Reshaping a minibinder against an OmpA-like domain

The target is an OmpA-like domain-containing protein from Pseudomonadota, possibly just one domain of it. The binding site pairs an exposed strand edge with the face of a neighboring helix.

Target sequence: MLPQKINFSADALFDFDKAALKPAGKAMLDELTRLLQGANYEVILAIGHTDRIGSAAYNQRLSVRRAEAVKKYLTEKGIPPNRVYADGKGKTQPLTKPSDCKSRQSRRLLIACLQPDRRVDIEVTGTK

Starting binder, 64 residues: MSDFLKLVKSMSEKQLRRYLKKNRKSFEEEVKKDLGVKDPAEIEEIVDQMFQIYLVVHKLIQSN

In silico complex, binder last:
Amino acid sequence: MLPQKINFSADALFDFDKAALKPAGKAMLDELTRLLQGANYEVILAIGHTDRIGSAAYNQRLSVRRAEAVKKYLTEKGIPPNRVYADGKGKTQPLTKPSDCKSRQSRRLLIACLQPDRRVDIEVTGTK
Amino acid sequence: MSDFLKLVKSMSEKQLRRYLKKNRKSFEEEVKKDLGVKDPAEIEEIVDQMFQIYLVVHKLIQSN
């Protein structure tokens, strides 16, 4: 069974530099959990990612905290805890290429360009 | 929301994409009203994310 993947924007889920879910983030996860009641799945993986700005250690910790917040919310909404796993990859798995977002441009433009890297990927593995 | 699940289960992927496109304005109004979001770009992003959720779950349902 091929996993199904949703790239959730971290900017939509969380405020800057935080791991507490915004109301819109909760609404999106509410919709996901409600709709999953009609589907058969084995496992949900929540994997946090950051852009490349900042230290690797800091980004690793932030990405883990964000993935854990998503897992905690999903389990509070009824997903069995033994079927949800959280991890963080910090800045090690970017979606943007180094050539796409040049660091010598203005900081504001760089941050906007790197937005696709700021995400929590939710991967749902179905049964069969 | 169980009625929406039944509707989604009865559609093909093409039918669902067409339904979402046809009804996009209603989803945008719901986000604006229920979540108090005012920025048009933010509303668009949330709706895009909601549509991705619907399409992913549809695939899971159809593959079961």

The target's strand offers Ile6, Phe8 and the backbone of Asn7 and Ser9, while its helix presents Ala24, Ala27, Met28, Glu31, Leu32 and Leu35. The binder meets this largely nonpolar surface mainly with its third helix. Every structure and effect on binding here comes from computation, with no experiment behind it. Each step makes substitutions in the template, the best binder so far, and is compared with it.

1. Problem: Is predicted binding worse or better with Gln49 to Met? Solution: Better. In the binder's third helix, Gln49 hydrogen-bonds to the backbone of target Asn7 and Ser9. Methionine gives up those bonds and lies against target Phe8, Ser9 and Ala12, while binder Gln52 takes over the Asn7 bond. The exchange plausibly adds nonpolar contact while keeping the strand edge partnered. This becomes the template.

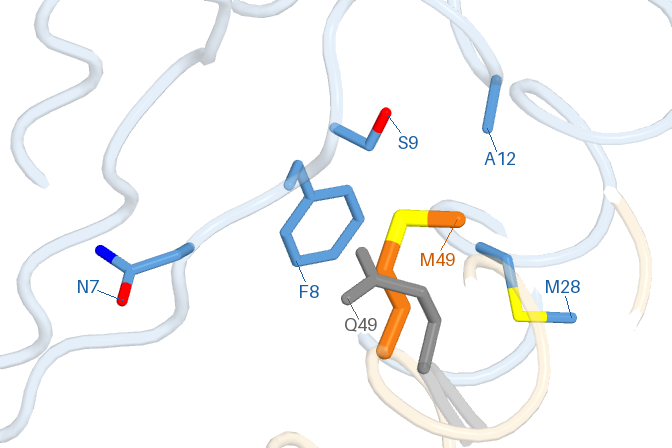
Gln49 to Met near target Asn7, Phe8, Ser9 and Ala12, with the old side chain gray, the new one orange and target residues blue. These views use one predicted model apiece and draw its polar contacts as dashes; only those that persist from model to model count as bonds in the text.

2. Problem: Does Gln52 to Glu make the modelled binder stickier? Solution: No, less sticky. Glutamate still touches target Ile6 but loses the hydrogen bond to the Asn7 backbone. Unlike glutamine's amide, a carboxylate cannot donate a hydrogen bond, which may explain the loss. Gln52 stays.

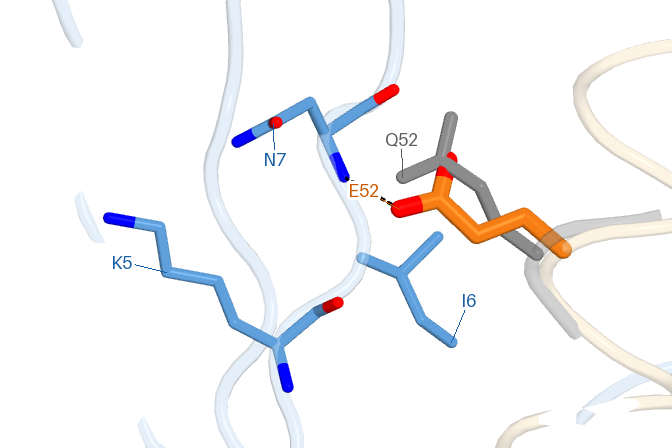
Gln52 to Glu beside target Lys5, Ile6 and Asn7.

3. Problem: Identify the impact of Ser63 to Asn on predicted binding strength. Solution: It is essentially unaffected. Near the binder's end, serine grazes target Met1 and asparagine meets it more fully. This peripheral contact seems to count for little, and Ser63 stays.

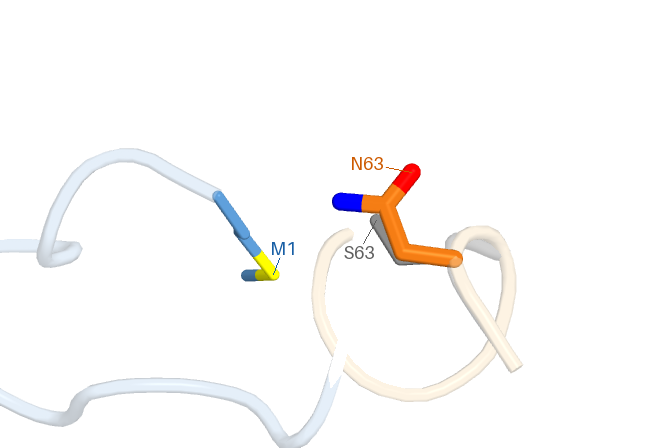
Ser63 to Asn beside target Met1.

4. Problem: Is computed binding worse or better with Leu35 to Phe, Gln52 to Val, Val57 to Ile and Lys59 to Leu? Solution: Worse. Phe35, in the binder's second helix, adds contact with target Met28, and Ile57 reaches target Leu36. However, Val52 cannot bond to the target's Asn7 backbone, and Leu59 loses target Met1. The missing bond echoes step 2, though no substitution is isolated. None is kept.

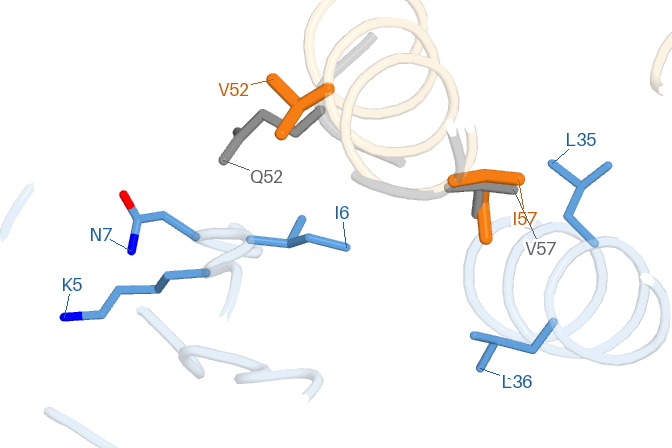
Gln52 to Val and Val57 to Ile near target Ile6, Asn7, Leu35 and Leu36.

5. Problem: Is Ile46 to Leu expected to make the binder stickier? Solution: Yes, stickier. Early in the third helix, isoleucine touches target Met28, whereas leucine spans both Ala24 and Met28. Binder Met49 also trades target Ser9 for Met28. Leucine's different branching probably covers this nonpolar patch better in this setting. This becomes the template.

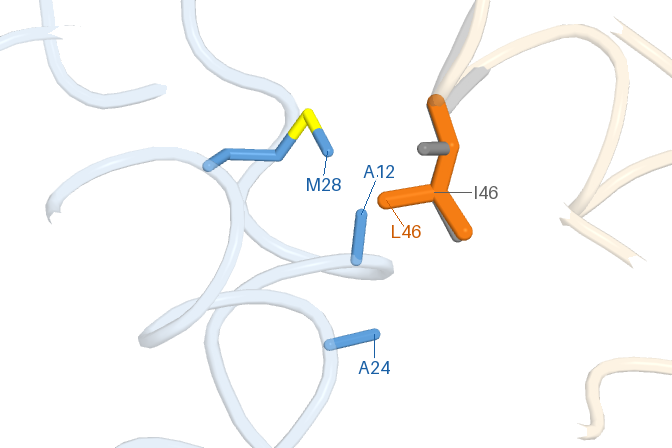
Ile46 to Leu near target Ala12, Ala24 and Met28.

6. Problem: What impact does Tyr54 to Trp have on modelled binding strength? Solution: Hardly any. Both binder side chains hydrogen-bond to target Glu31 and rest against target Leu35, though tryptophan makes less additional contact with Glu31. Its ring NH apparently stands in for tyrosine's hydroxyl. The template is unchanged.

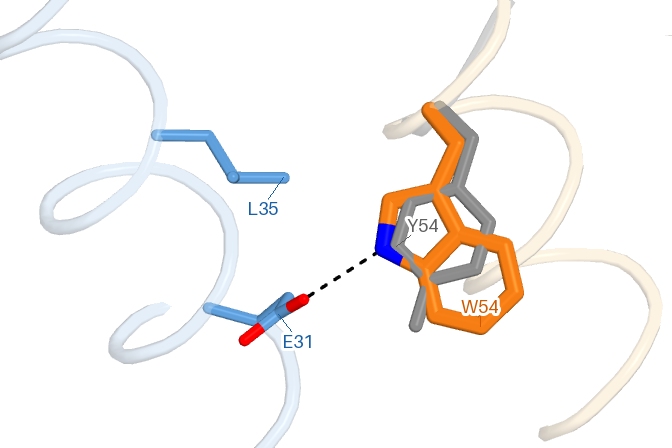
Tyr54 to Trp beside target Glu31 and Leu35.

7. Problem: Is predicted binding worse or better with Phe4 to Met, Leu46 to Ile, Met50 to Tyr and Tyr54 to Trp? Solution: Better. Tyr50 keeps methionine's contact with target Met28 and extends to Glu31. Trp54 holds the Glu31 hydrogen bond but leaves target Leu35, Ile46 gives up target Ala24, and Met4 in the first helix only skims the target. The broad ring at binder position 50 is a plausible contributor, but it is not tested alone. All four enter the template.

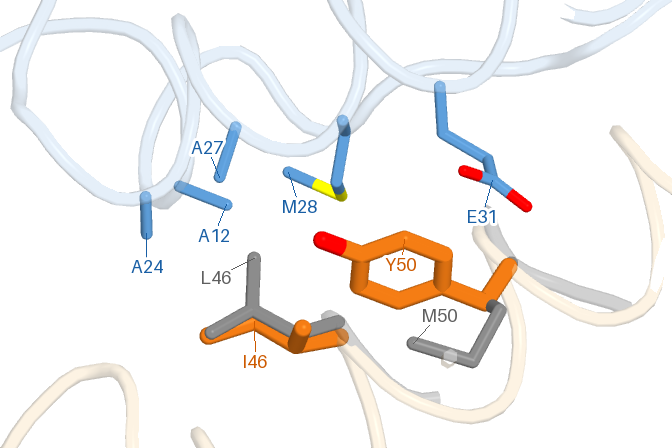
Leu46 to Ile and Met50 to Tyr near target Ala24, Ala27, Met28 and Glu31.

8. Problem: Does Ile53 to Ala make the binder stickier in the model? Solution: No, less sticky. Binder Ile53 sits between strand and helix, touching target Ile6, Phe8, Met28 and Leu32. Alanine only brushes target Ile6 and Leu35, probably leaving the hydrophobic center underfilled. Ile53 stays.

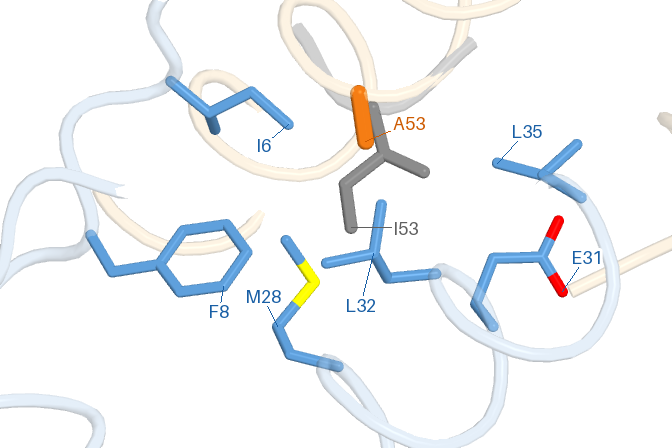
Ile53 to Ala among target Ile6, Phe8, Met28, Leu32 and Leu35.

9. Problem: Identify the predicted impact of Met49 to Gln, Tyr50 to Phe, Leu60 to Ile and Ile61 to Val. Solution: Binding strength is about the same. Gln49 regains its bonds to the target's strand backbone but loses Ala12, and Phe50 adds target Ala27. Ile60 trades target Met1 for Gln4, while Val61 loosens contact with target Ala39. Gains and losses may cancel, or methionine's earlier advantage may depend on its neighbors. The template stands.

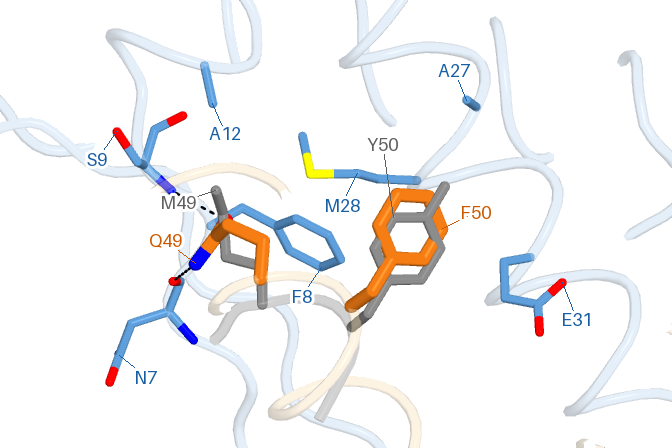
Met49 to Gln and Tyr50 to Phe near target Asn7, Ser9, Ala27, Met28 and Glu31.

10. Problem: Is computed binding worse or better with Gln52 to Tyr, Ile53 to Met, Trp54 to Asn and Lys59 to Pro? Solution: Far worse. No reliable bound arrangement emerges, so the new contacts are unknown. The substitutions replace the binder's partners for target Asn7, Glu31 and the hydrophobic center, and proline may distort the third helix. Any could contribute, and all are dropped.

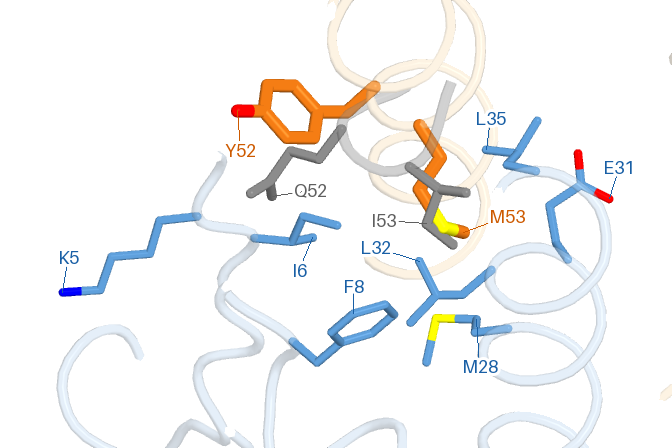
Ile53 to Met and Gln52 to Tyr near target Ile6, Phe8, Met28 and Leu32.

11. Problem: Is the binder predicted to be stickier with Lys59 to Ala? Solution: No, about equally sticky. Alanine still touches target Gln4, although binder Ile53 loses target Ile6. Lysine's length and charge appear dispensable here. The template keeps Lys59.

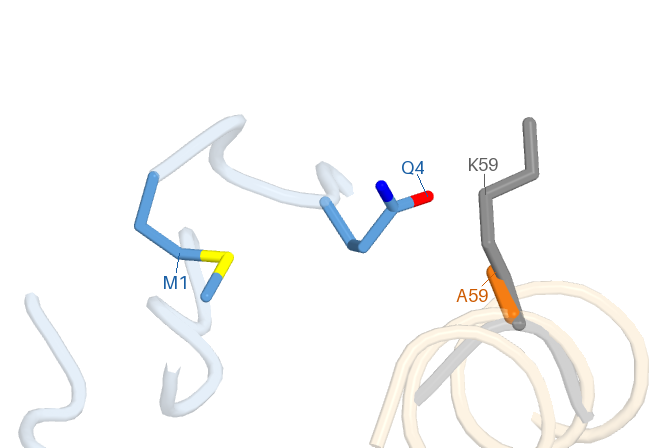
Lys59 to Ala near target Met1 and Gln4.

12. Problem: How does Glu45 to Ser affect expected binding strength? Solution: It is largely unaffected. Binder Glu45 hydrogen-bonds to target Ser9, which the shorter serine hardly reaches. A bond at the interface's edge may be worth little because water can replace it. Glu45 stays.

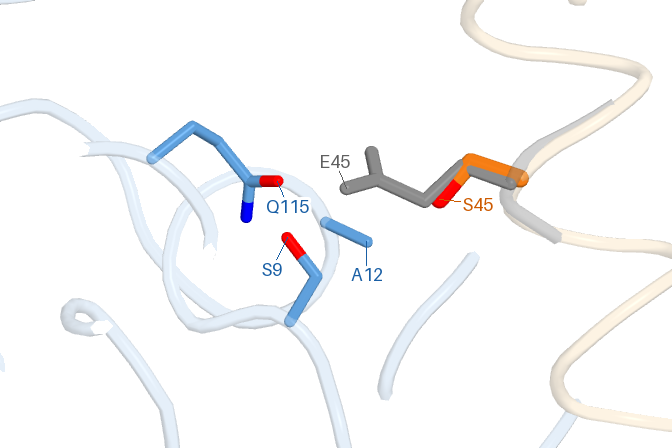
Glu45 to Ser near target Ser9, Ala12 and Gln115.

13. Problem: Is modelled binding worse or better with Ile46 to Val, Ile53 to Val, Lys59 to His and Asn64 to Gln? Solution: Worse. His59 and Gln64 gain hydrogen bonds to target Gln4 and Asn40 respectively, and Val46 retains target Met28. Val53 picks up target Glu31 but loses Met28. As in step 8, a smaller central side chain is a likely cause, though here it is not isolated. The template stands.

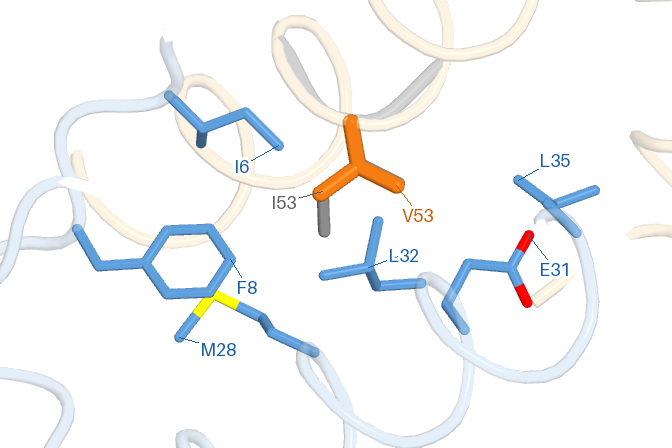
Ile53 to Val among target Ile6, Phe8, Met28, Glu31 and Leu32.

14. Problem: Do Glu45 to Asp, Gln52 to Arg, Val57 to Glu and Ser63 to Phe make the modelled binder stickier? Solution: No, far less sticky. The model cannot place the binder with confidence, so contacts offer no explanation. Putting a charge where binder Val57 meets target Leu35 could be costly, as could replacing Gln52 at the strand edge. None is kept.

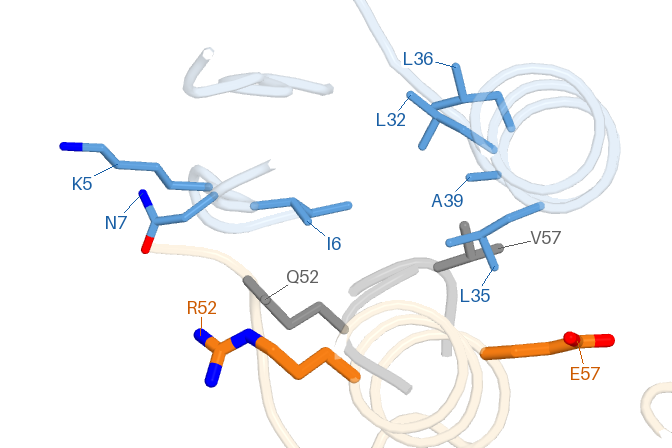
Val57 to Glu and Gln52 to Arg near target Ile6, Asn7, Leu35 and Leu36.

15. Problem: Identify the impact of Met11 to Leu on computed binding strength. Solution: It is practically unaffected. This position lies in a binder loop, where neither side chain makes lasting contact with the target. Met11 stays.

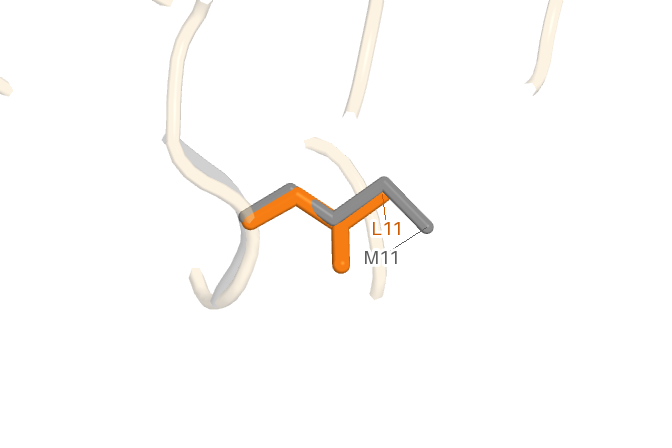
Met11 to Leu, with no target residue close enough to draw.

16. Problem: Is predicted binding worse or better with Val8 to Ile? Solution: Neither; it is about the same. From the binder's first helix, isoleucine reaches target Leu35, which valine does not steadily touch. Binder Val57 already covers that residue, perhaps leaving little to gain. Val8 stays.

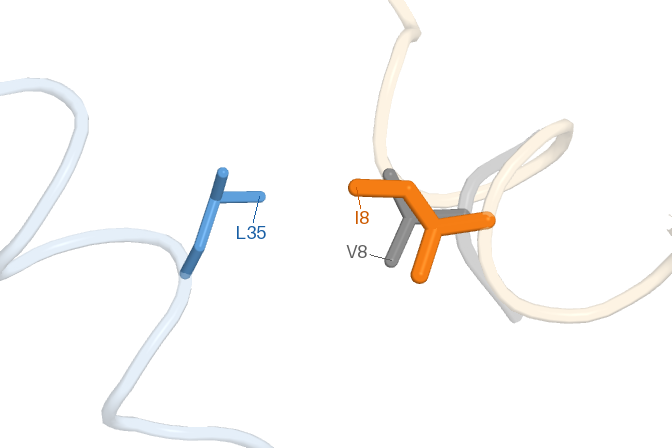
Val8 to Ile beside target Leu35.

17. Problem: Are Glu30 to Ala, Tyr50 to Phe, Lys59 to Ala and Ser63 to Asn expected to make the binder stickier? Solution: No, less sticky. Binder position 30 stays clear of the target, and Ala59 and Asn63, each neutral when tried alone, still touch target Gln4 and Met1 respectively. Phe50 adds target Ala27, while binder Ile46 loses target Met28. Both shifts also occur in step 9 without a net loss, so the contacts do not settle the cause. The template stands.

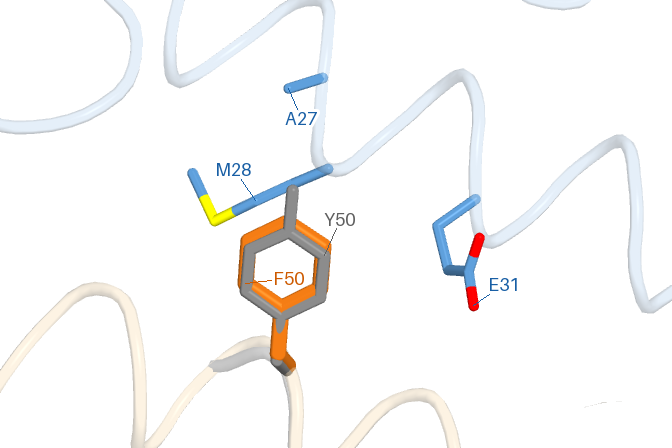
Tyr50 to Phe near target Ala27, Met28 and Glu31.

The best design is the template from step 7, predicted to bind far better than the start through a confidently modelled interface. It carries Phe4 to Met, Gln49 to Met, Met50 to Tyr and Tyr54 to Trp, with position 46 back at isoleucine. Its Glu42 also forms a salt bridge with target Lys22.

Final binder: MSDMLKLVKSMSEKQLRRYLKKNRKSFEEEVKKDLGVKDPAEIEEIVDMYFQIWLVVHKLIQSN

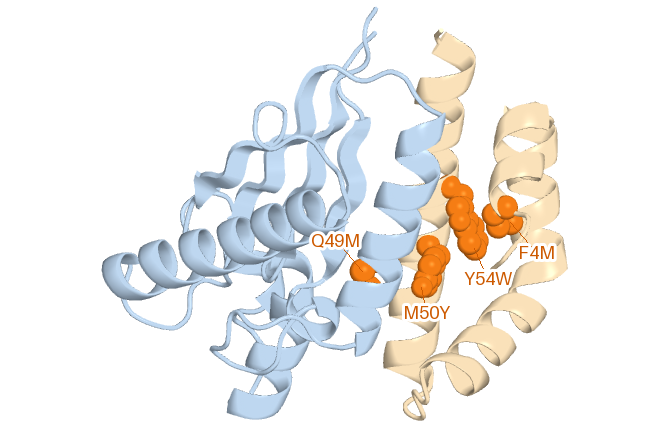
The final complex, with the target pale blue, the binder pale orange and side chains that differ from the start as orange spheres.

Against this target, the predictions favor a helix that fills the nonpolar surface between strand and helix, with hydrogen bonds on either side. The clearest preferences are for a bulky hydrophobic isoleucine at binder position 53, against target Phe8, Met28 and Leu32, and for glutamine at 52, bonding to the target's Asn7 backbone. At binder position 54, tyrosine or tryptophan can supply the bond to target Glu31.

Around this center, the best models have leucine or isoleucine at binder position 46, methionine at 49, tyrosine at 50 and valine at 57, though their individual worth is less certain and may depend on their neighbors. Binder positions 8, 11, 45, 59 and 63 tolerate the single substitutions tried, and extra peripheral contacts bring no evident gain. The predictions argue against shrinking Ile53 or replacing Gln52's amide. On the weaker evidence of combined substitutions, they also discourage a charge at binder position 57 and a proline within the third helix.